The surface that this nanobody covers on ScpB, a subunit of the SMC-Scp complex from Chloroflexota, is a patch of loops, strands and neighboring helices, with both nonpolar and charged side chains.

Target sequence: MYHSHGSRALDSASIDRYIEALLFVSEGPVGLEDLARALKVERDEVEQSVERLLRSSADRGTQIVYAGERVQMVTAADAAPYVEQFLGLNLSSKLSAAALETLAIVAYLQPITRAEIDAIRGVNSDGVIRSLIAKSLVAPVGRLEQVGRPVVLGTTIEFLQYFGVQSLDDLPELPELATPSERAGALASARVDAGSNGHDGNGRVG

Starting nanobody: QVQLQESGGGLVQPGGSLRLSCAASGTKSSILVLGWYRQAPGKERELVASIRRSGITDYAESVEGRFTISRDNVKNTLYLQMNSLKPEDTAMYYCRDVFGSSWGQGTQVTVSS

Folding the sequences together gives this model.
Amino acid sequence: MYHSHGSRALDSASIDRYIEALLFVSEGPVGLEDLARALKVERDEVEQSVERLLRSSADRGTQIVYAGERVQMVTAADAAPYVEQFLGLNLSSKLSAAALETLAIVAYLQPITRAEIDAIRGVNSDGVIRSLIAKSLVAPVGRLEQVGRPVVLGTTIEFLQYFGVQSLDDLPELPELATPSERAGALASARVDAGSNGHDGNGRVG
Amino acid sequence: QVQLQESGGGLVQPGGSLRLSCAASGTKSSILVLGWYRQAPGKERELVASIRRSGITDYAESVEGRFTISRDNVKNTLYLQMNSLKPEDTAMYYCRDVFGSSWGQGTQVTVSS
């Protein structure tokens, strides 16, 4: 009984190995269709492979995160102190209580305008927002189709790394009546579960 | 990628109602803003309603008070309730990730006088 041989089909272990390699060399997020095309496999095989790689990342120095409908390999969140020291970067820099509050507002209410952030906080947040953008935790994600076409803000891949989550869908669910302080606490708790190195926020990160 | 499938269009008399549905599917993506667009014959596509992931809604002036957009985040389904329909609402209706680039086939709404 003959079966096709050679390069006809990759087994799942080979698909996993090669997706890891492609993500390692990529400069940014990669679409699932692009991975499928490169490996000449079905999209659902790529999705299954990405899910296997996601599950295995707890034991590794790298992890895979979703950026919309794309994926990217990044360093593991618990490795951040070592990566920062090795590279002279400030990926795990301490956040003030105001910054963590503002970050939580963006994380849970994105896309959101600066004016909307100010309204929720009751104070001008320009300096805090600039600081979050400088740390690459927040970025413009588009403009609303409204008068003035205001810029809306959202969280970044670096935000996912900082809090040790693999996609926005992994953020903790919160009651509708949760205050920004409660949301900041839930967000800090998510980082503790991912093995964070302890950040100064509202004092809830352990 | 996220795949969006429109349904619920049809023929209705002026003053009538329709409810459009849009089923979204895809892996672990978070769509930040979903919208309903329409395109009448000979006209450009226009955004008629949008809903953010947070639940905040926006409406075109021409439909405000008559249309209601809603989202079921568990089912990843977008709805447009259209009441008090007018002949001017006749168009092909599309649901879309507002910041996305692709269009579906749409669902036709016809309001006959």

All structures and outcomes here are computed, not measured, with each shift in binding reflecting a model's assessment of the interface. Numbering runs sequentially along each chain rather than following an antibody scheme. Every change is made in the binder, and each variant is compared with the baseline, the best design so far.

True or false: relative to the starting baseline, p.Lys28Ile, p.Ser30Arg and p.Arg52Thr together are predicted to favor binding.

Result: False; they are predicted to disfavor it, and no reliable pose emerges. In the baseline, CDR1's Lys28 rests on target Tyr66, while Ser30 grazes target Leu168 and Asp169. CDR2's Arg52 hydrogen-bonds to the backbone of target Pro111, packs against Pro111 and Leu144, and forms a salt bridge with Glu116. Threonine is short and uncharged, making it a plausible cause, though the changes are not separated.

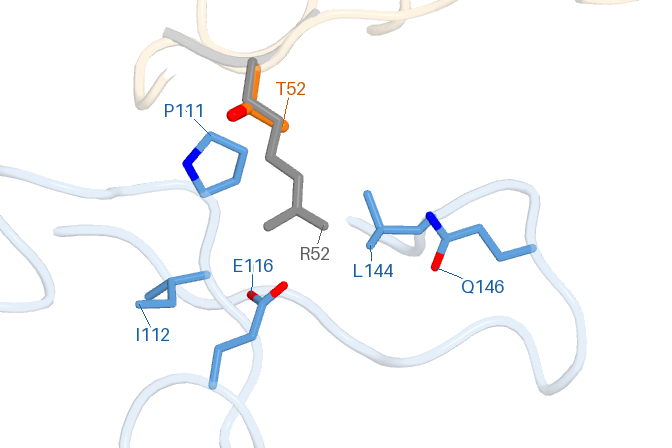
The p.Arg52Thr change is overlaid on the baseline pose near Pro111, Glu116 and Leu144, with the old side chain gray, the new one orange and target residues blue. Each close-up shows one of several predicted models, with close polar atoms joined by dashes; the text follows the consensus of the predictions, so the two can differ.

True or false: the variant with p.Lys28Pro, p.Arg53Lys and p.Asp58Gln is predicted to bind less tightly than the baseline.

Result: True, it is predicted to bind less tightly, and its placement is uncertain. In CDR2, Asp58 originally hydrogen-bonds to target Gln146, and Arg53 brushes the target around Tyr108 and Leu168. Glutamine removes a charge, lysine offers fewer hydrogen bonds than arginine, and proline constrains CDR1. Any of these could contribute.

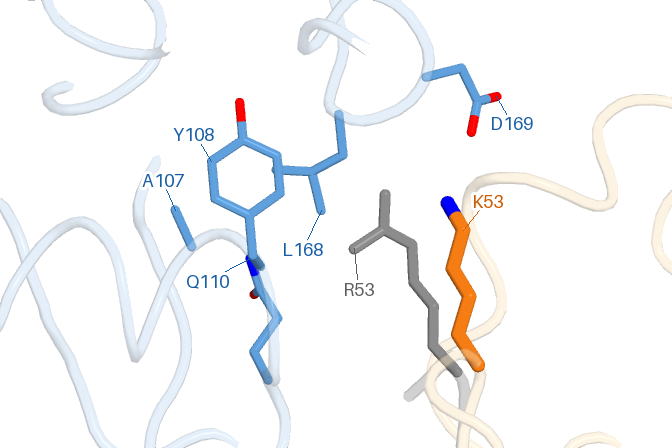
The p.Arg53Lys change is overlaid on the baseline pose near target Tyr108, Leu168 and Asp169.

Would the p.Val33Leu variant be preferred over the baseline for engaging the target?

Result: No, the baseline is predicted to bind better. Val33 in CDR1 packs against target Pro111. Leucine stays hydrophobic but is longer and branches farther from the backbone, which may fit poorly in this particular background. With no dependable pose, the cause remains open.

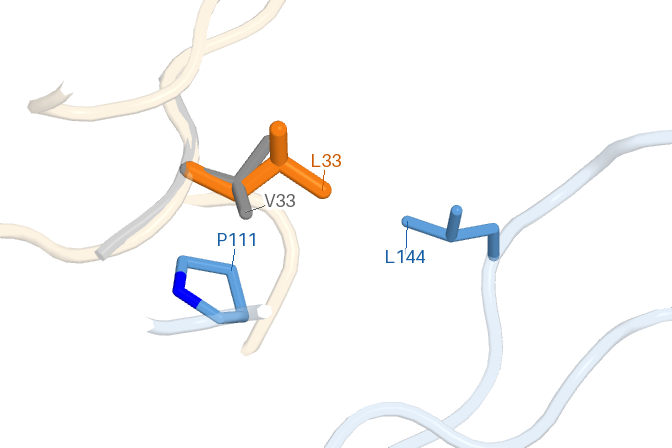
The p.Val33Leu change is overlaid on the baseline pose beside target Pro111 and Leu144.

Does combining p.Leu32Ile, p.Arg52Gly and p.Phe99Tyr favor binding or disfavor it?

Result: The prediction is that it disfavors binding, and the model cannot settle on a pose. Leu32 in CDR1 normally lies against target Gln110, Pro111 and Val141, and Phe99 in CDR3 against target Gly142 and Val152. Isoleucine reshapes one nonpolar contact, tyrosine adds a hydroxyl to another, and glycine removes Arg52's side chain entirely. Their shares cannot be separated.

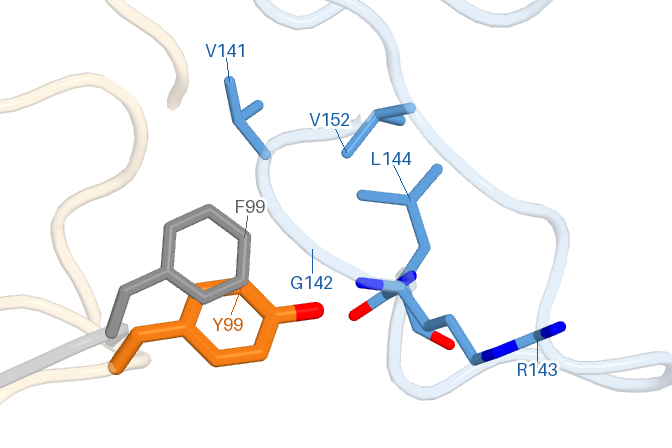
The p.Phe99Tyr change is overlaid on the baseline pose near target Val141, Gly142 and Val152.

Is a colleague right to expect that the p.Thr27Gln variant binds more poorly than the baseline?

Result: Yes, the prediction agrees with your colleague. Thr27 in CDR1 makes only glancing contact with the target, including Arg43, Glu47 and Tyr66, and the glutamine variant has no trustworthy pose. Such faint contacts do not explain the loss.

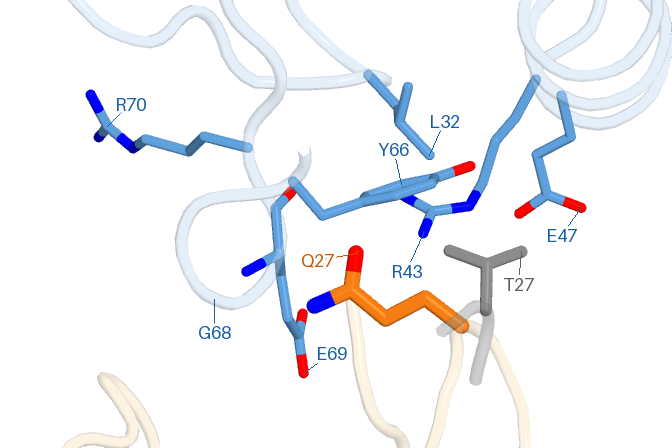
The p.Thr27Gln change is overlaid on the baseline pose near target Arg43, Glu47 and Tyr66.

True or false: relative to the baseline, p.Ser101Asp is predicted to favor binding.

Result: True, and by a large margin. Neither serine nor aspartate at this CDR3 position touches the target consistently, but the binder's Arg96 gains a salt bridge to target Glu145. The effect therefore seems indirect, perhaps through the shape of CDR3. This variant becomes the baseline.

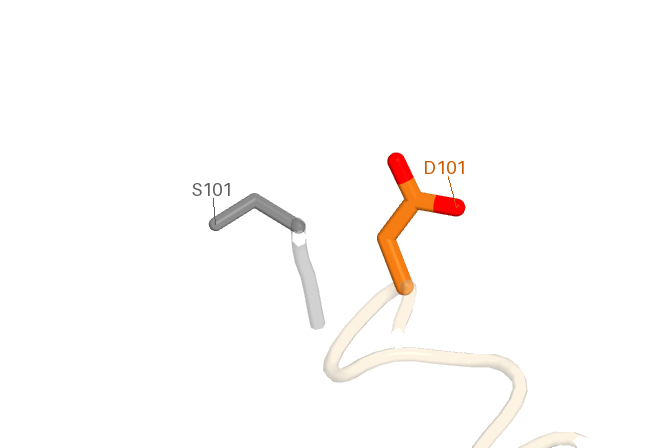
The p.Ser101Asp change is shown, with no target residue close enough to draw.

True or false: the p.Phe99Trp variant is predicted to bind less tightly than the baseline.

Result: True, much less tightly. In this baseline, Phe99 covers target Pro111, Val141, Gly142, Arg143 and Val152. Tryptophan keeps these contacts except the one with Arg143. Its larger ring may sit less well on the strands, though that small difference hardly accounts for so large a drop.

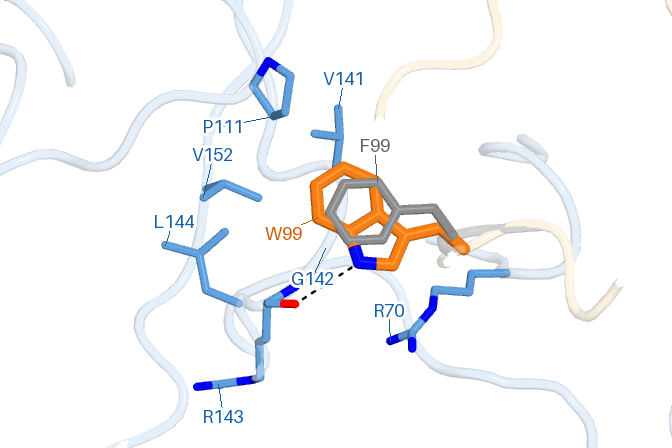
The p.Phe99Trp change is shown near target Val141, Arg143 and Val152, with the old binder overlaid on the new pose.

Would the p.Arg52Leu variant be preferred over the baseline for engaging the target?

Result: No, the baseline is predicted to bind far better, and the variant finds no convincing pose. Leucine could offer nonpolar packing, but its side chain can neither hydrogen-bond to the backbone of target Pro111 nor pair with Glu116. This isolated change suggests that arginine's reach and charged tip matter here.

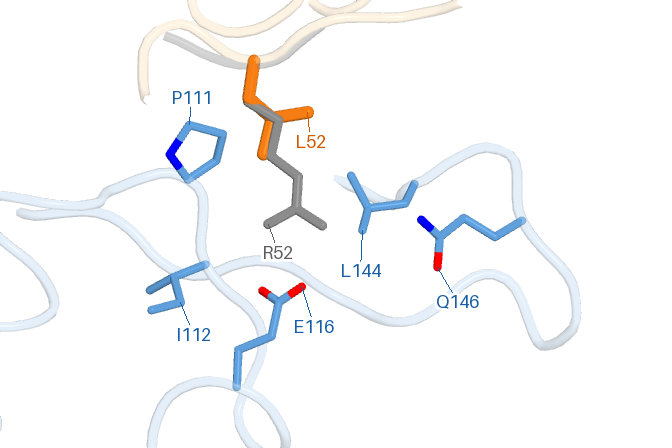
The p.Arg52Leu change is overlaid on the baseline pose near target Pro111, Glu116 and Leu144.

Does combining p.Ser30Arg, p.Val33Leu and p.Val98Glu favor binding or disfavor it?

Result: It favors binding in the prediction, and all three changes enter the baseline. Where Ser30 only grazes target Asp169, the longer Arg30 packs against target Leu168. Position 33 trades a light touch on target Pro111 for one on Leu144, and CDR3 position 98 has no stable contact either way. The binder's Tyr37 and Arg96 lose their hydrogen bond and salt bridge, respectively, to target Glu145, so these appear dispensable.

No single change can take the credit. Both p.Ser30Arg and p.Val33Leu appear in earlier losing variants, a reminder that a change's effect can depend on its company.

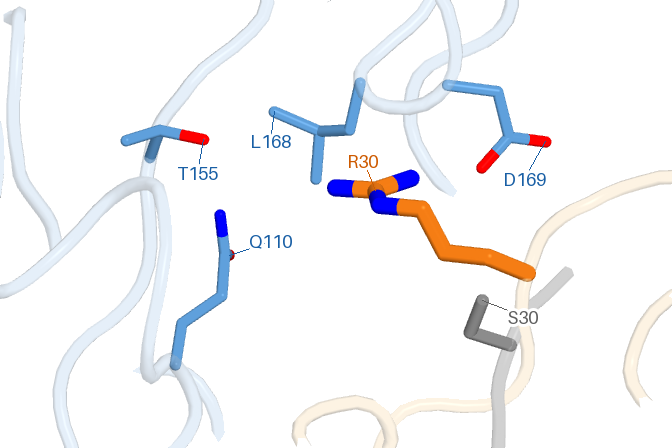
The p.Ser30Arg change is shown near target Leu168 and Asp169.

A colleague expects the p.Leu33Trp variant to bind more poorly than the baseline. Do you agree?

Result: Yes, predicted binding is far poorer. Leu33 just reaches target Leu144, whereas tryptophan presses against Pro111, Leu144 and Val152. The pose shifts, pulling the binder's Leu32 off target Pro111 and Val141, and its Phe99 off target Gly142. The bulky ring apparently gains contacts at the expense of more valuable ones.

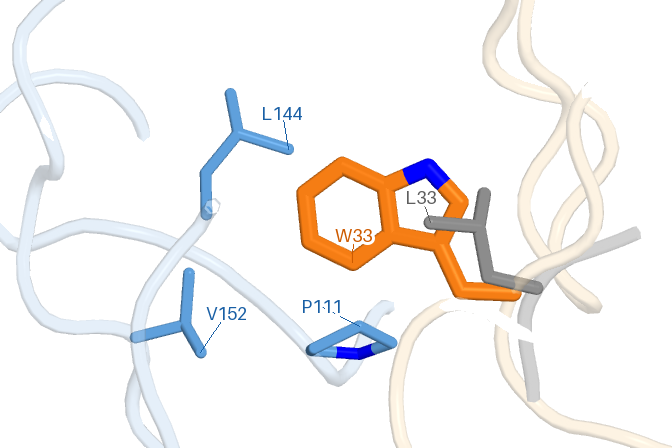
The p.Leu33Trp change is shown beside target Pro111, Leu144 and Val152.

True or false: relative to the baseline, p.Lys28Ile, p.Leu33Ala and p.Glu98Val together are predicted to favor binding.

Result: False; predicted binding is about the same, and the baseline stays. Positions 28 and 98 make no lasting contact before or after, and Ala33 skims target Pro111 instead of Leu144. The pose shifts, bringing the binder's Val2 onto target Glu69, its Arg30 onto target Tyr66, and its Ser29 into a hydrogen bond with target Asp169. These contacts may offset any losses, but Leu33 and Glu98 do not seem essential.

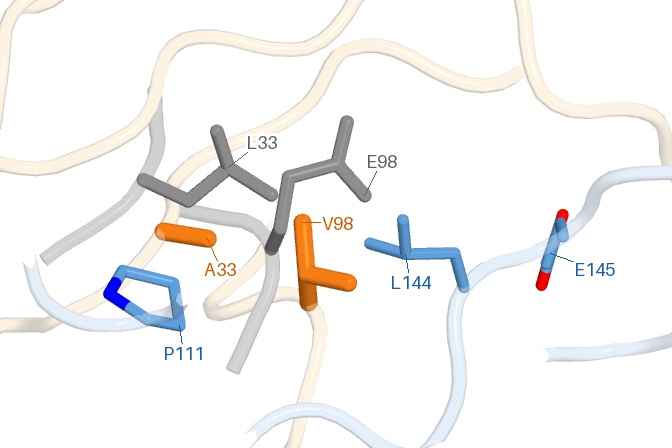
The p.Leu33Ala and p.Glu98Val changes are shown with target Pro111, Leu144 and Glu145.

True or false: the variant with p.Arg30Tyr, p.Leu32Glu and p.Arg96His is predicted to bind less tightly than the baseline.

Result: True, far less tightly, and no pose is credible. Glutamate puts a charge where Leu32 meets the target's nonpolar Pro111 and Val141, a likely penalty. Replacing Arg30, which lies on target Leu168, may also matter, as may replacing Arg96, although it has no steady contact in this baseline.

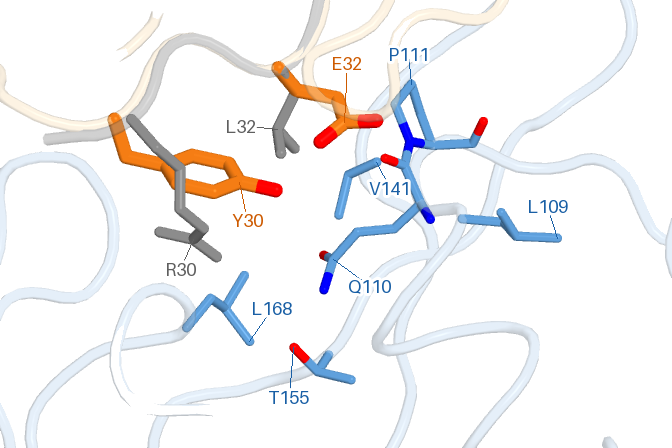
The p.Arg30Tyr and p.Leu32Glu changes are overlaid on the baseline pose near target Pro111, Val141 and Leu168.

Would the p.Arg52Ser variant be preferred over the baseline for engaging the target?

Result: No, the baseline is predicted to bind much better, and the variant cannot be placed reliably. Serine can hydrogen-bond, but it is uncharged and probably too short to bridge target Pro111 and Glu116. Together with the leucine result, this suggests that neither polarity nor hydrophobicity alone replaces arginine.

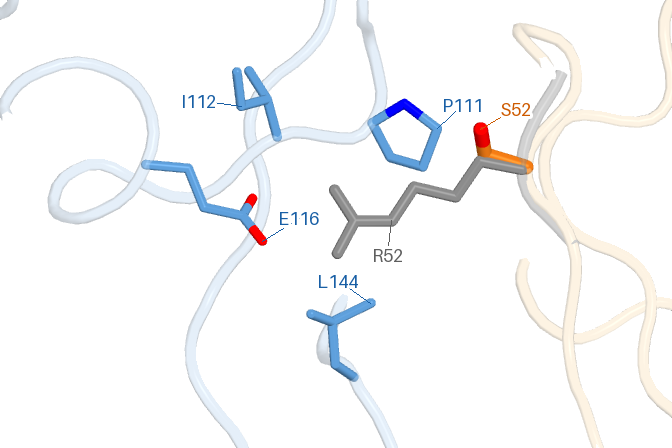
The p.Arg52Ser change is overlaid on the baseline pose near target Pro111, Glu116 and Leu144.

Does combining p.Leu32Gly, p.Leu33Phe and p.Ser54Thr favor binding or disfavor it?

Result: It strongly disfavors predicted binding, leaving the pose unresolved. Glycine removes the side chain that covers target Pro111 and Val141, phenylalanine may crowd position 33 as tryptophan seems to, and threonine adds a branch where CDR2's Ser54 meets target Leu109. Each is a possible contributor.

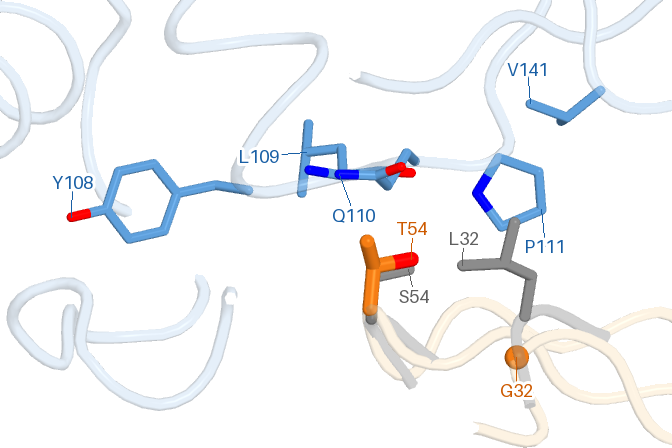
The p.Ser54Thr and p.Leu32Gly changes are overlaid on the baseline pose near target Leu109, Pro111 and Val141.

Is it true, as a colleague expects, that the p.Ser54Arg variant binds more poorly than the baseline?

Result: Yes, it is predicted to bind much more poorly. Arginine keeps serine's contact with target Leu109 and adds a hydrogen bond to the backbone of Tyr108, while the binder's Lys28 gains contact with target Tyr66. However, the binder's Leu32 loses target Val141, as it does with p.Leu33Trp. That packing may be worth more than the additions.

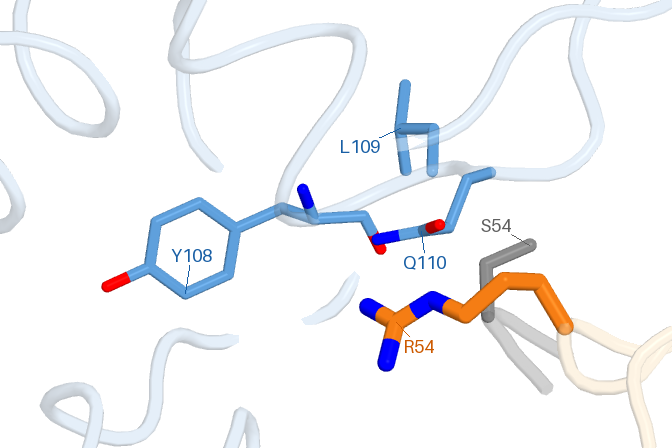
The p.Ser54Arg change is shown beside target Tyr108, Leu109 and Gln110.

True or false: relative to the baseline, p.Ser29Ala, p.Leu32Arg and p.Phe99Asp together are predicted to favor binding.

Result: False; they are predicted to disfavor it heavily, and no clear pose forms. CDR1's Ser29 hydrogen-bonds to the backbone of target Gly68, and alanine lacks its hydroxyl. The other changes put charges in both side chains that cover target Pro111 and Val141, probably a poor match, though neither is tested alone.

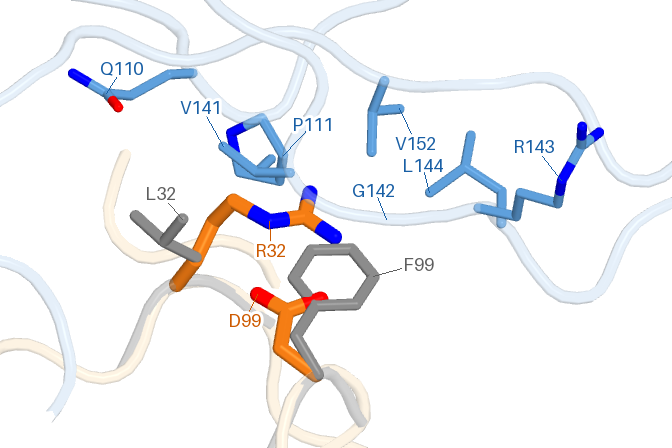
The p.Leu32Arg and p.Phe99Asp changes are overlaid on the baseline pose near target Pro111, Val141 and Val152.

True or false: the p.Ser29Arg variant is predicted to bind less tightly than the baseline.

Result: True, it is predicted to bind less tightly. Arginine packs against target Gly68 and Glu69 and forms a salt bridge with Glu69, but serine's hydrogen bond to the Gly68 backbone disappears. A salt bridge made by a long, flexible side chain may not repay that loss.

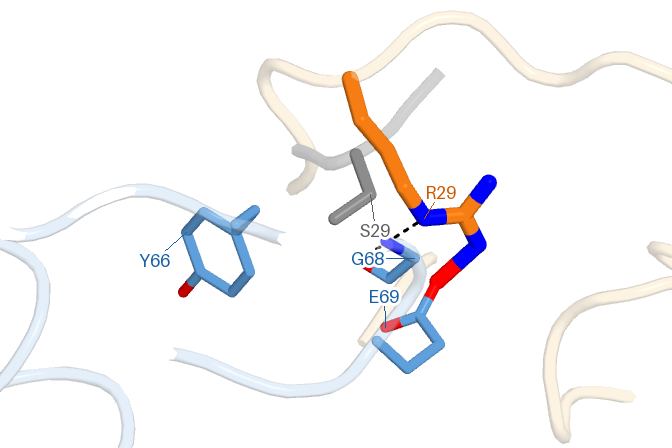
The p.Ser29Arg change is shown near target Tyr66, Gly68 and Glu69.

Would the variant with p.Ser29Ala, p.Leu32Phe and p.Leu33Glu be preferred over the baseline for engaging the target?

Result: No, the baseline is predicted to bind far better, and the variant's pose is indeterminate. Alanine again removes the hydroxyl near target Gly68, phenylalanine enlarges the side chain against target Pro111 and Val141, and glutamate brings a charge near target Leu144. Which matters most is unknown.

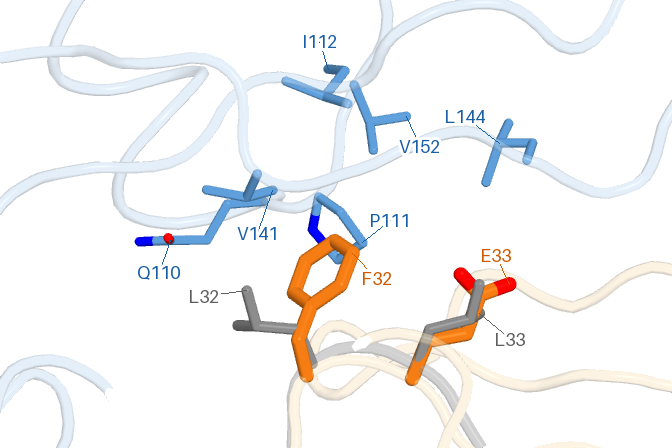
The p.Leu32Phe and p.Leu33Glu changes are overlaid on the baseline pose near target Pro111, Val141 and Leu144.

The best design overall carries p.Ser30Arg, p.Val33Leu, p.Val98Glu and p.Ser101Asp. It is predicted to bind far better than the starting nanobody, with moderate confidence in the modeled interface.

Final nanobody: QVQLQESGGGLVQPGGSLRLSCAASGTKSRILLLGWYRQAPGKERELVASIRRSGITDYAESVEGRFTISRDNVKNTLYLQMNSLKPEDTAMYYCRDEFGDSWGQGTQVTVSS

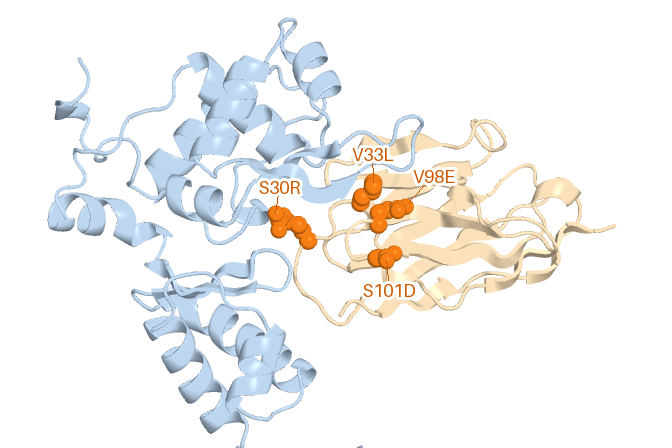
The final complex is shown with the target pale blue, the binder pale orange and the side chains that differ from the start as orange spheres.

For this target, the predictions favor an interface centered on its Pro111. The binder's Arg52 bonds to that residue's backbone and pairs with target Glu116, while the binder's Leu32 and Phe99 supply nonpolar cover for target Pro111 and Val141. Leucine's role is inferred from its contacts and from combined changes only.

Around this center, the predictions favor small serines at binder positions 29 and 54, against target Gly68 and Leu109. The binder's Arg30 and Arg53 both rest on target Leu168, and Arg53 pairs with Asp169, though neither is tested alone. Binder position 33 suits a modest aliphatic side chain, depending on context, and Asp101 helps without a steady contact.

The predictions argue against replacing the binder's Arg52, putting tryptophan at 33 or 99, or putting arginine at 29 or 54, and less directly against charges at 32 or 99. Above all, they discourage adding contacts at the cost of the packing on target Pro111 and Val141.